# Tuning a minibinder against a phage virion morphogenesis protein

Our target is a phage virion morphogenesis protein, or possibly one domain of it: MIDGEQLKRNILDDMRVELSDEFDKNFDRKAFFTKKWKRRANPNAKGSLLMVTGTMRRSIKAEVRGNGVRFTSAVPYAAIHNEGGTGTKPVRQHTRTSRKGKQYTVKAHTRKFTMPKRQFVGDGKRTQEIIKGVIADNVADFNMQLSKFIRK

Our starting point is this 70-residue minibinder: MSLKELRRWLKKMLRALKRGRIFSRSVDEDGNFVLQIFNPDSDSDSDSDSDSDYDEFIKNPFALLKAAQQ

Let's get our bearings at the site. The binder's second strand pairs with target strand V69 to S73. Its first helix lies across largely hydrophobic target helices, around L12, M15 and I135, and its second helix approaches target K132 and N143.

The structures are models, and every verdict on binding comes from computed interface scores, with no experiment behind it. Each mutant alters the binder and is compared with the baseline, our best design so far.

## 1. F33V

We begin on the second strand, where F33 makes a backbone hydrogen bond with target S73 and rests against A78, A79, N82 and V121. Valine is predicted to weaken binding, so we keep the baseline. This mutant cannot be placed reliably on the target; perhaps valine is too short to fill the ring's space.

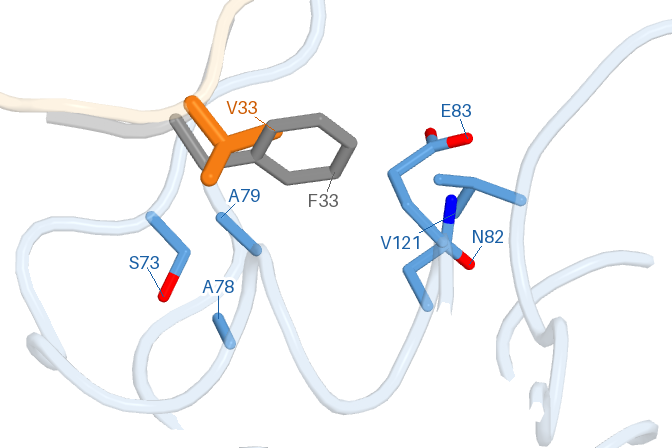
F33V near target S73, A78, A79 and N82, with the old side chain gray, the new one orange and target residues blue. Throughout, dashed lines are the polar contacts of just the one model drawn; the discussion ignores those that don't recur across predictions.

## 2. W9F and I37V

W9, in the first helix, touches target K8, I11, L12 and N67, while strand residue I37 meets V69 and F71. The pair is superior by the score and becomes the baseline. F9 retains K8 and L12. V37 keeps its backbone bond to target V69 and adds M15 and L19. Smaller side chains may let the surfaces settle closer, though we can't credit either alone.

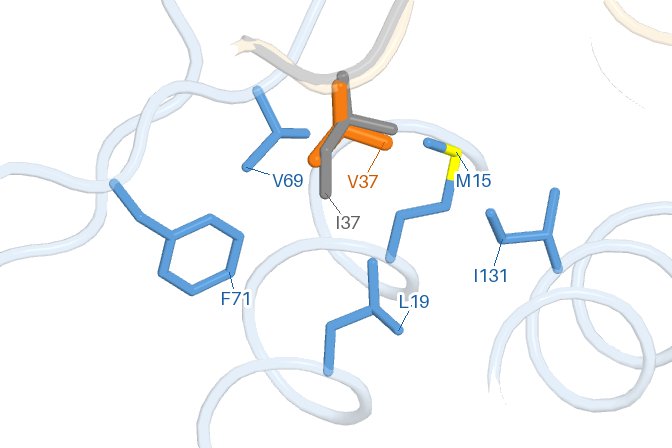
I37V beside target M15, L19, V69 and F71.

## 3. F57Y and L64F

In the second helix, F57 lies against target I135 and A136, and L64 grazes N143 and S147. The score is essentially unchanged, and the baseline stands. Neither replacement holds a lasting contact, suggesting these positions contribute little at this stage.

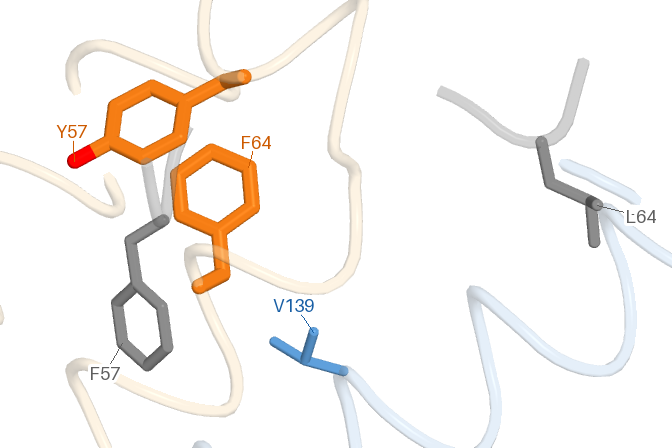
L64F and F57Y with target V139, the old binder overlaid on the new pose.

## 4. F33Y and P61F

F33 sits among target A78, A79, N82, F120 and V121. P61, in the second helix, touches V139 and hydrogen-bonds through its backbone to N143. Together these mutations are predicted to strengthen binding, and we carry both forward. Y33 hydrogen-bonds to target N82 and E83, while F61 covers V139, F142 and N143. A hydroxyl finding polar partners could explain the gain, as could a ring covering hydrophobic surface.

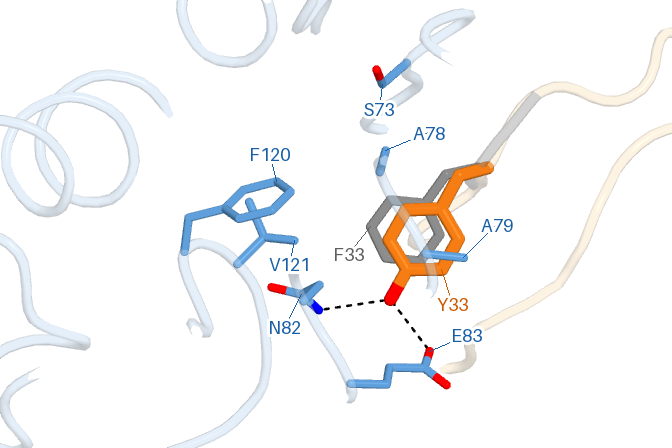
F33Y among target A78, A79, N82 and E83.

## 5. N60K

N60, also in the second helix, has no persistent target partner. Lysine leaves predicted binding about where it was, so we keep asparagine. The new charge finds no partner either, which probably explains the tie.

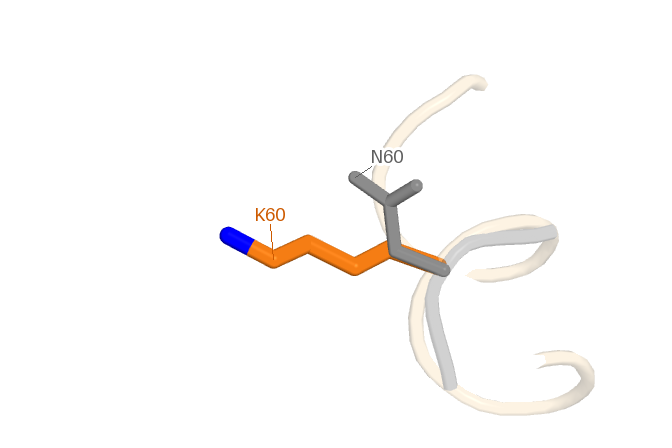
N60K, with no target residue near enough to draw.

## 6. Q36F

On the second strand, Q36 hydrogen-bonds to target R70 and the backbone of R65. The mutant is inferior by the score, and we drop it. The ring leans on target R65, G68, V69 and R70, but that packing apparently cannot repay the lost hydrogen bonds.

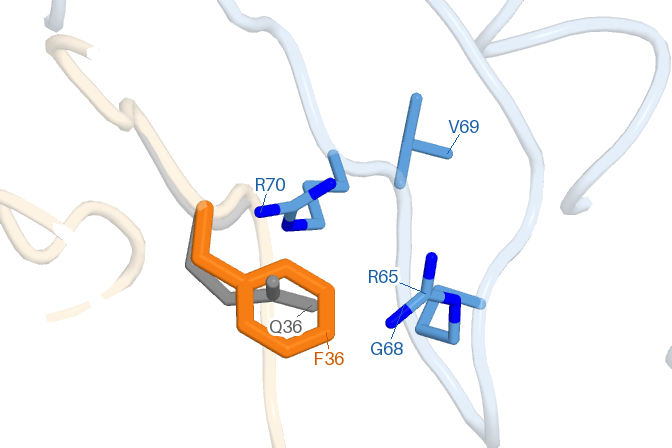
Q36F against target R65, G68, V69 and R70.

## 7. F23L

The binder's F23, on its first strand, touches target G122, D123, T127 and I131. With leucine the score holds about level, and the baseline stays. Only G122 and D123 remain in contact, so the ring's extra reach seems dispensable.

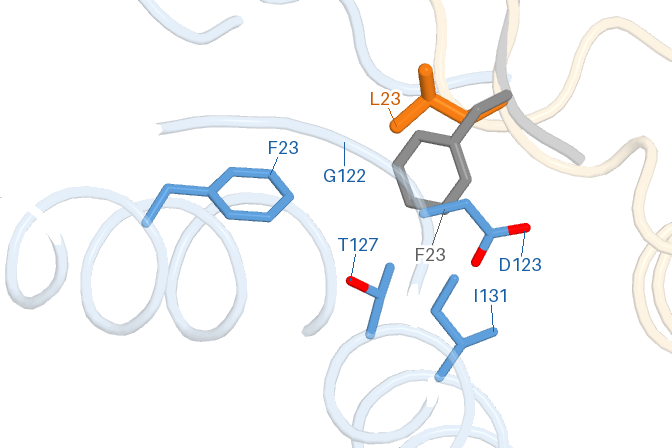
Binder F23L near target G122, D123, T127 and I131.

## 8. N32Y

N32, on the second strand, rests on target A74. Tyrosine makes no appreciable difference to the score and isn't adopted. It touches the same alanine, so the added bulk seems to find nothing more to cover.

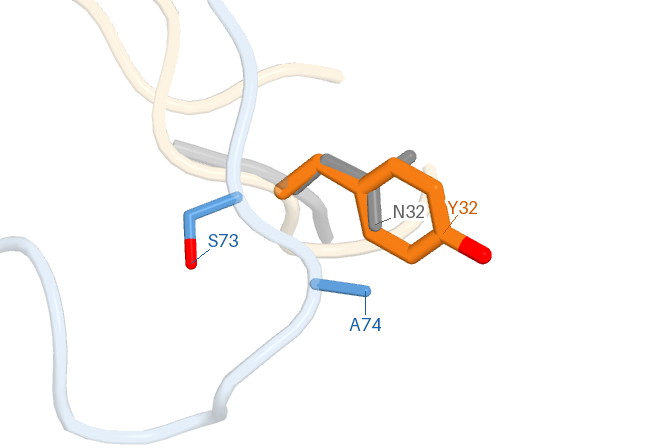
N32Y beside target S73 and A74.

## 9. F9E

Back in the first helix, F9 lies on target K8 and L12. Glutamate is predicted to weaken binding, and we keep the ring. E9 hydrogen-bonds to target N67 but gives up both earlier contacts, and the binder's M13 loses target I11, M15 and I135. A charge probably disturbs this hydrophobic cluster.

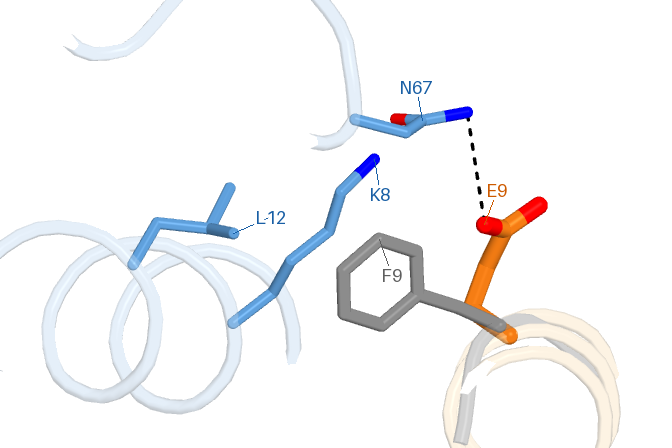
F9E near target K8, L12 and N67.

## 10. F57P

In our current baseline, F57 touches target V139 and A140. Proline is superior by the score, giving us a new baseline. P57 meets target A136 and A140, and its backbone hydrogen-bonds to N143. Binder I58 now reaches target V139, and L64 settles against N143. The compact, rigid proline may help seat the whole helix.

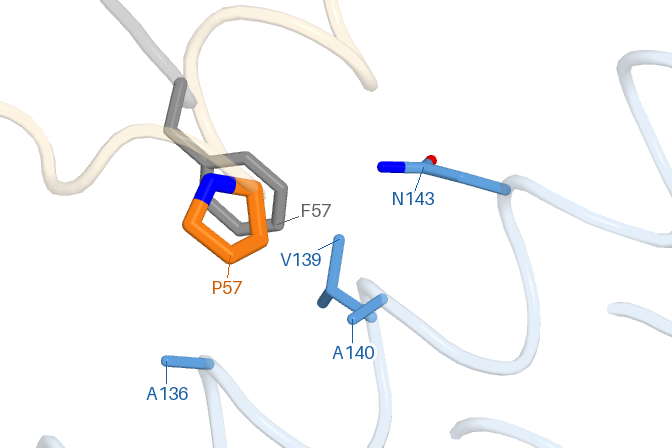
F57P with target A136, V139, A140 and N143.

## 11. M1S and F23M

The binder's terminal M1 touches target G4, E5 and K8, and its F23 spans G122, D123, T127 and I131. Predicted binding hardly moves, so we keep neither mutation. S1 has no stable contact, and M23 retains all but I131. Both positions look fairly forgiving.

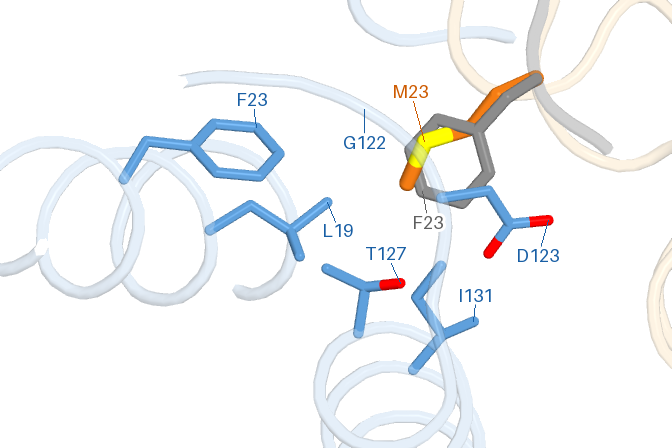
Binder F23M near target G122, D123, T127 and I131.

## 12. F38V

F38, in the loop after the second strand, only brushes target N67 and G68. The valine mutant is inferior by the score and is set aside. V38 makes no lasting contact, and binder M13, L14 and I22 each lose a hydrophobic partner. Its own contacts don't explain the result; the ring might support the binder's shape.

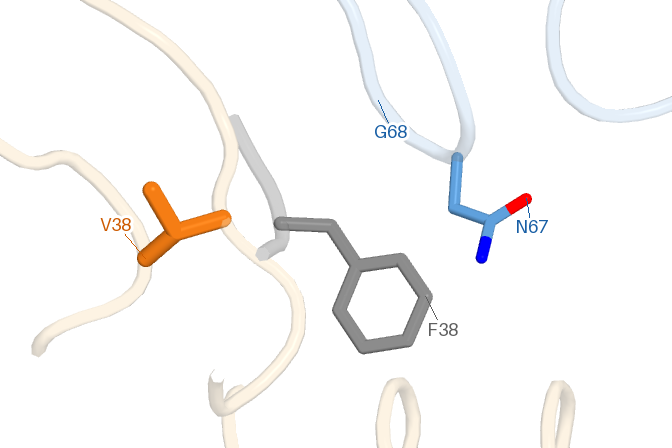
F38V near target N67 and G68.

## 13. F38L and N60Y

Here F38, skimming target N67 and G68, changes along with N60, which now grazes N143. The combination is predicted to weaken binding, so the baseline holds. L38 remains marginal and Y60 rests on N143, while binder I22 and F23 both lose target I131. That shift may matter, but we can't assign it to one mutation.

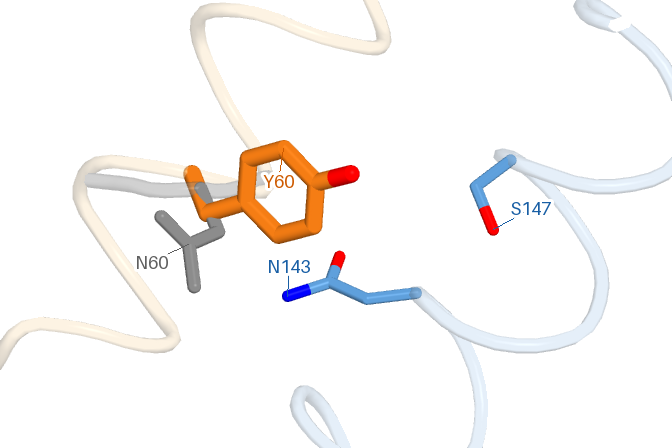
N60Y near target N143 and S147.

## 14. F61A

F61 covers target V139 and F142. By the score, alanine is inferior, and phenylalanine stays. A61 scarcely reaches V139 and N143, and binder P57 loses target A136. This single mutation suggests that the large hydrophobic side chain helps anchor the second helix.

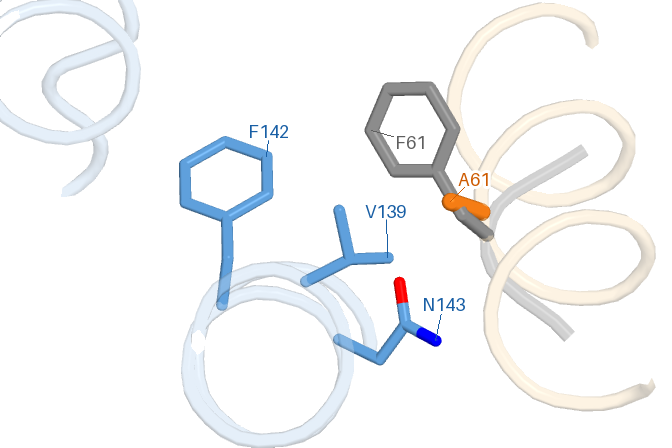
F61A facing target V139, F142 and N143.

## 15. M13F and L17I

In the first helix, M13 contacts target I11, M15 and I135, and L17 contacts Q128, I131 and K132. We reject this pair, which is predicted to weaken binding. F13 keeps M15 but trades I11 and I135 for L12 and I131. I17 keeps its partners and adds a backbone bond to Q128. Flexible methionine may fit better than a ring, though isoleucine's branching could also strain the helix.

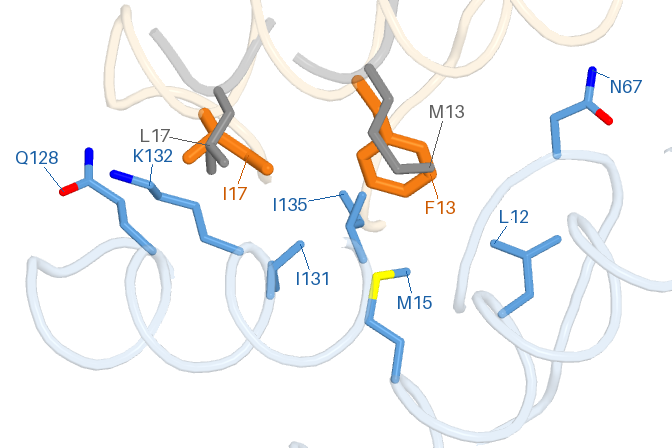
M13F and L17I among target L12, M15, Q128, I131, K132 and I135.

## 16. M1R and L64F

M1 touches target G4, E5 and K8, and L64 now lies along N143, L146, S147 and I150. This mutant is far inferior by the score and is discarded. R1 has no lasting partner, and F64 retains only L146 and I150. Recall that L64F was tolerated alongside F57Y, when position 64 hardly touched the target. The ring may now disrupt a closer fit, but arginine could also be responsible.

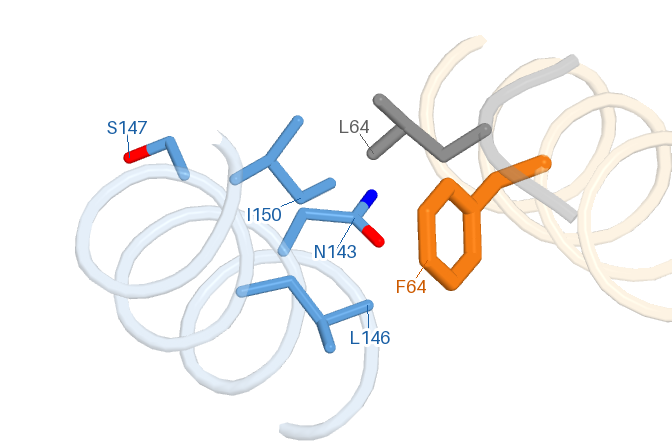
L64F near target N143, L146, S147 and I150.

## 17. Y33K and F38W

Y33 bonds with target S73, N82 and E83 and covers A78 and A79, while F38 just skims N67 and G68. These mutations are predicted to weaken binding, and the baseline remains. K33 keeps only A79. W38 gains target M15, G68 and a backbone bond to V69. Losing tyrosine's network is a plausible cause, although every mutant that replaces F38 is inferior.

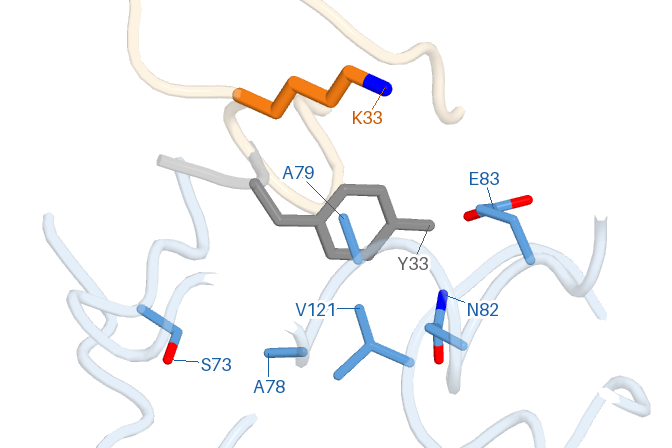
Y33K among target S73, A78, A79, N82 and E83.

## What this target wants

Our best design carries W9F, F33Y, I37V, F57P and P61F, and is far superior to the start by the score, with a confidently modelled interface: MSLKELRRFLKKMLRALKRGRIFSRSVDEDGNYVLQVFNPDSDSDSDSDSDSDYDEPIKNFFALLKAAQQ

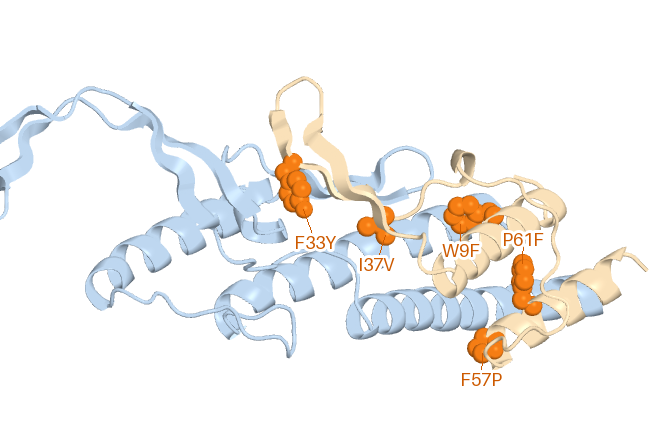
The final complex, with the target pale blue, the binder pale orange and side chains that differ from the start as orange spheres.

So what do the predictions favor? First, a binder strand paired with target V69, F71 and S73. Along it, they favor tyrosine at 33 reaching target N82 and E83, hydrogen-bonding glutamine at 36 facing R70, and compact valine at 37 against M15 and L19. Phenylalanine just beyond, at 38, seems worth keeping despite its slight contact.

Second, they favor hydrophobic helix faces. The binder's first helix presents F9, M13 and L17 to the target surface around L12, M15 and I131. Its second helix does best with proline at 57, a ring at 61 over target V139 and F142, and probably leucine at 64.

Binder positions 23, 32 and 60 tolerate the single mutations tried. The predictions argue against a negative charge at 9, shrinking 33, 38 or 61, and trading the hydrogen bonds at 36 for bulk.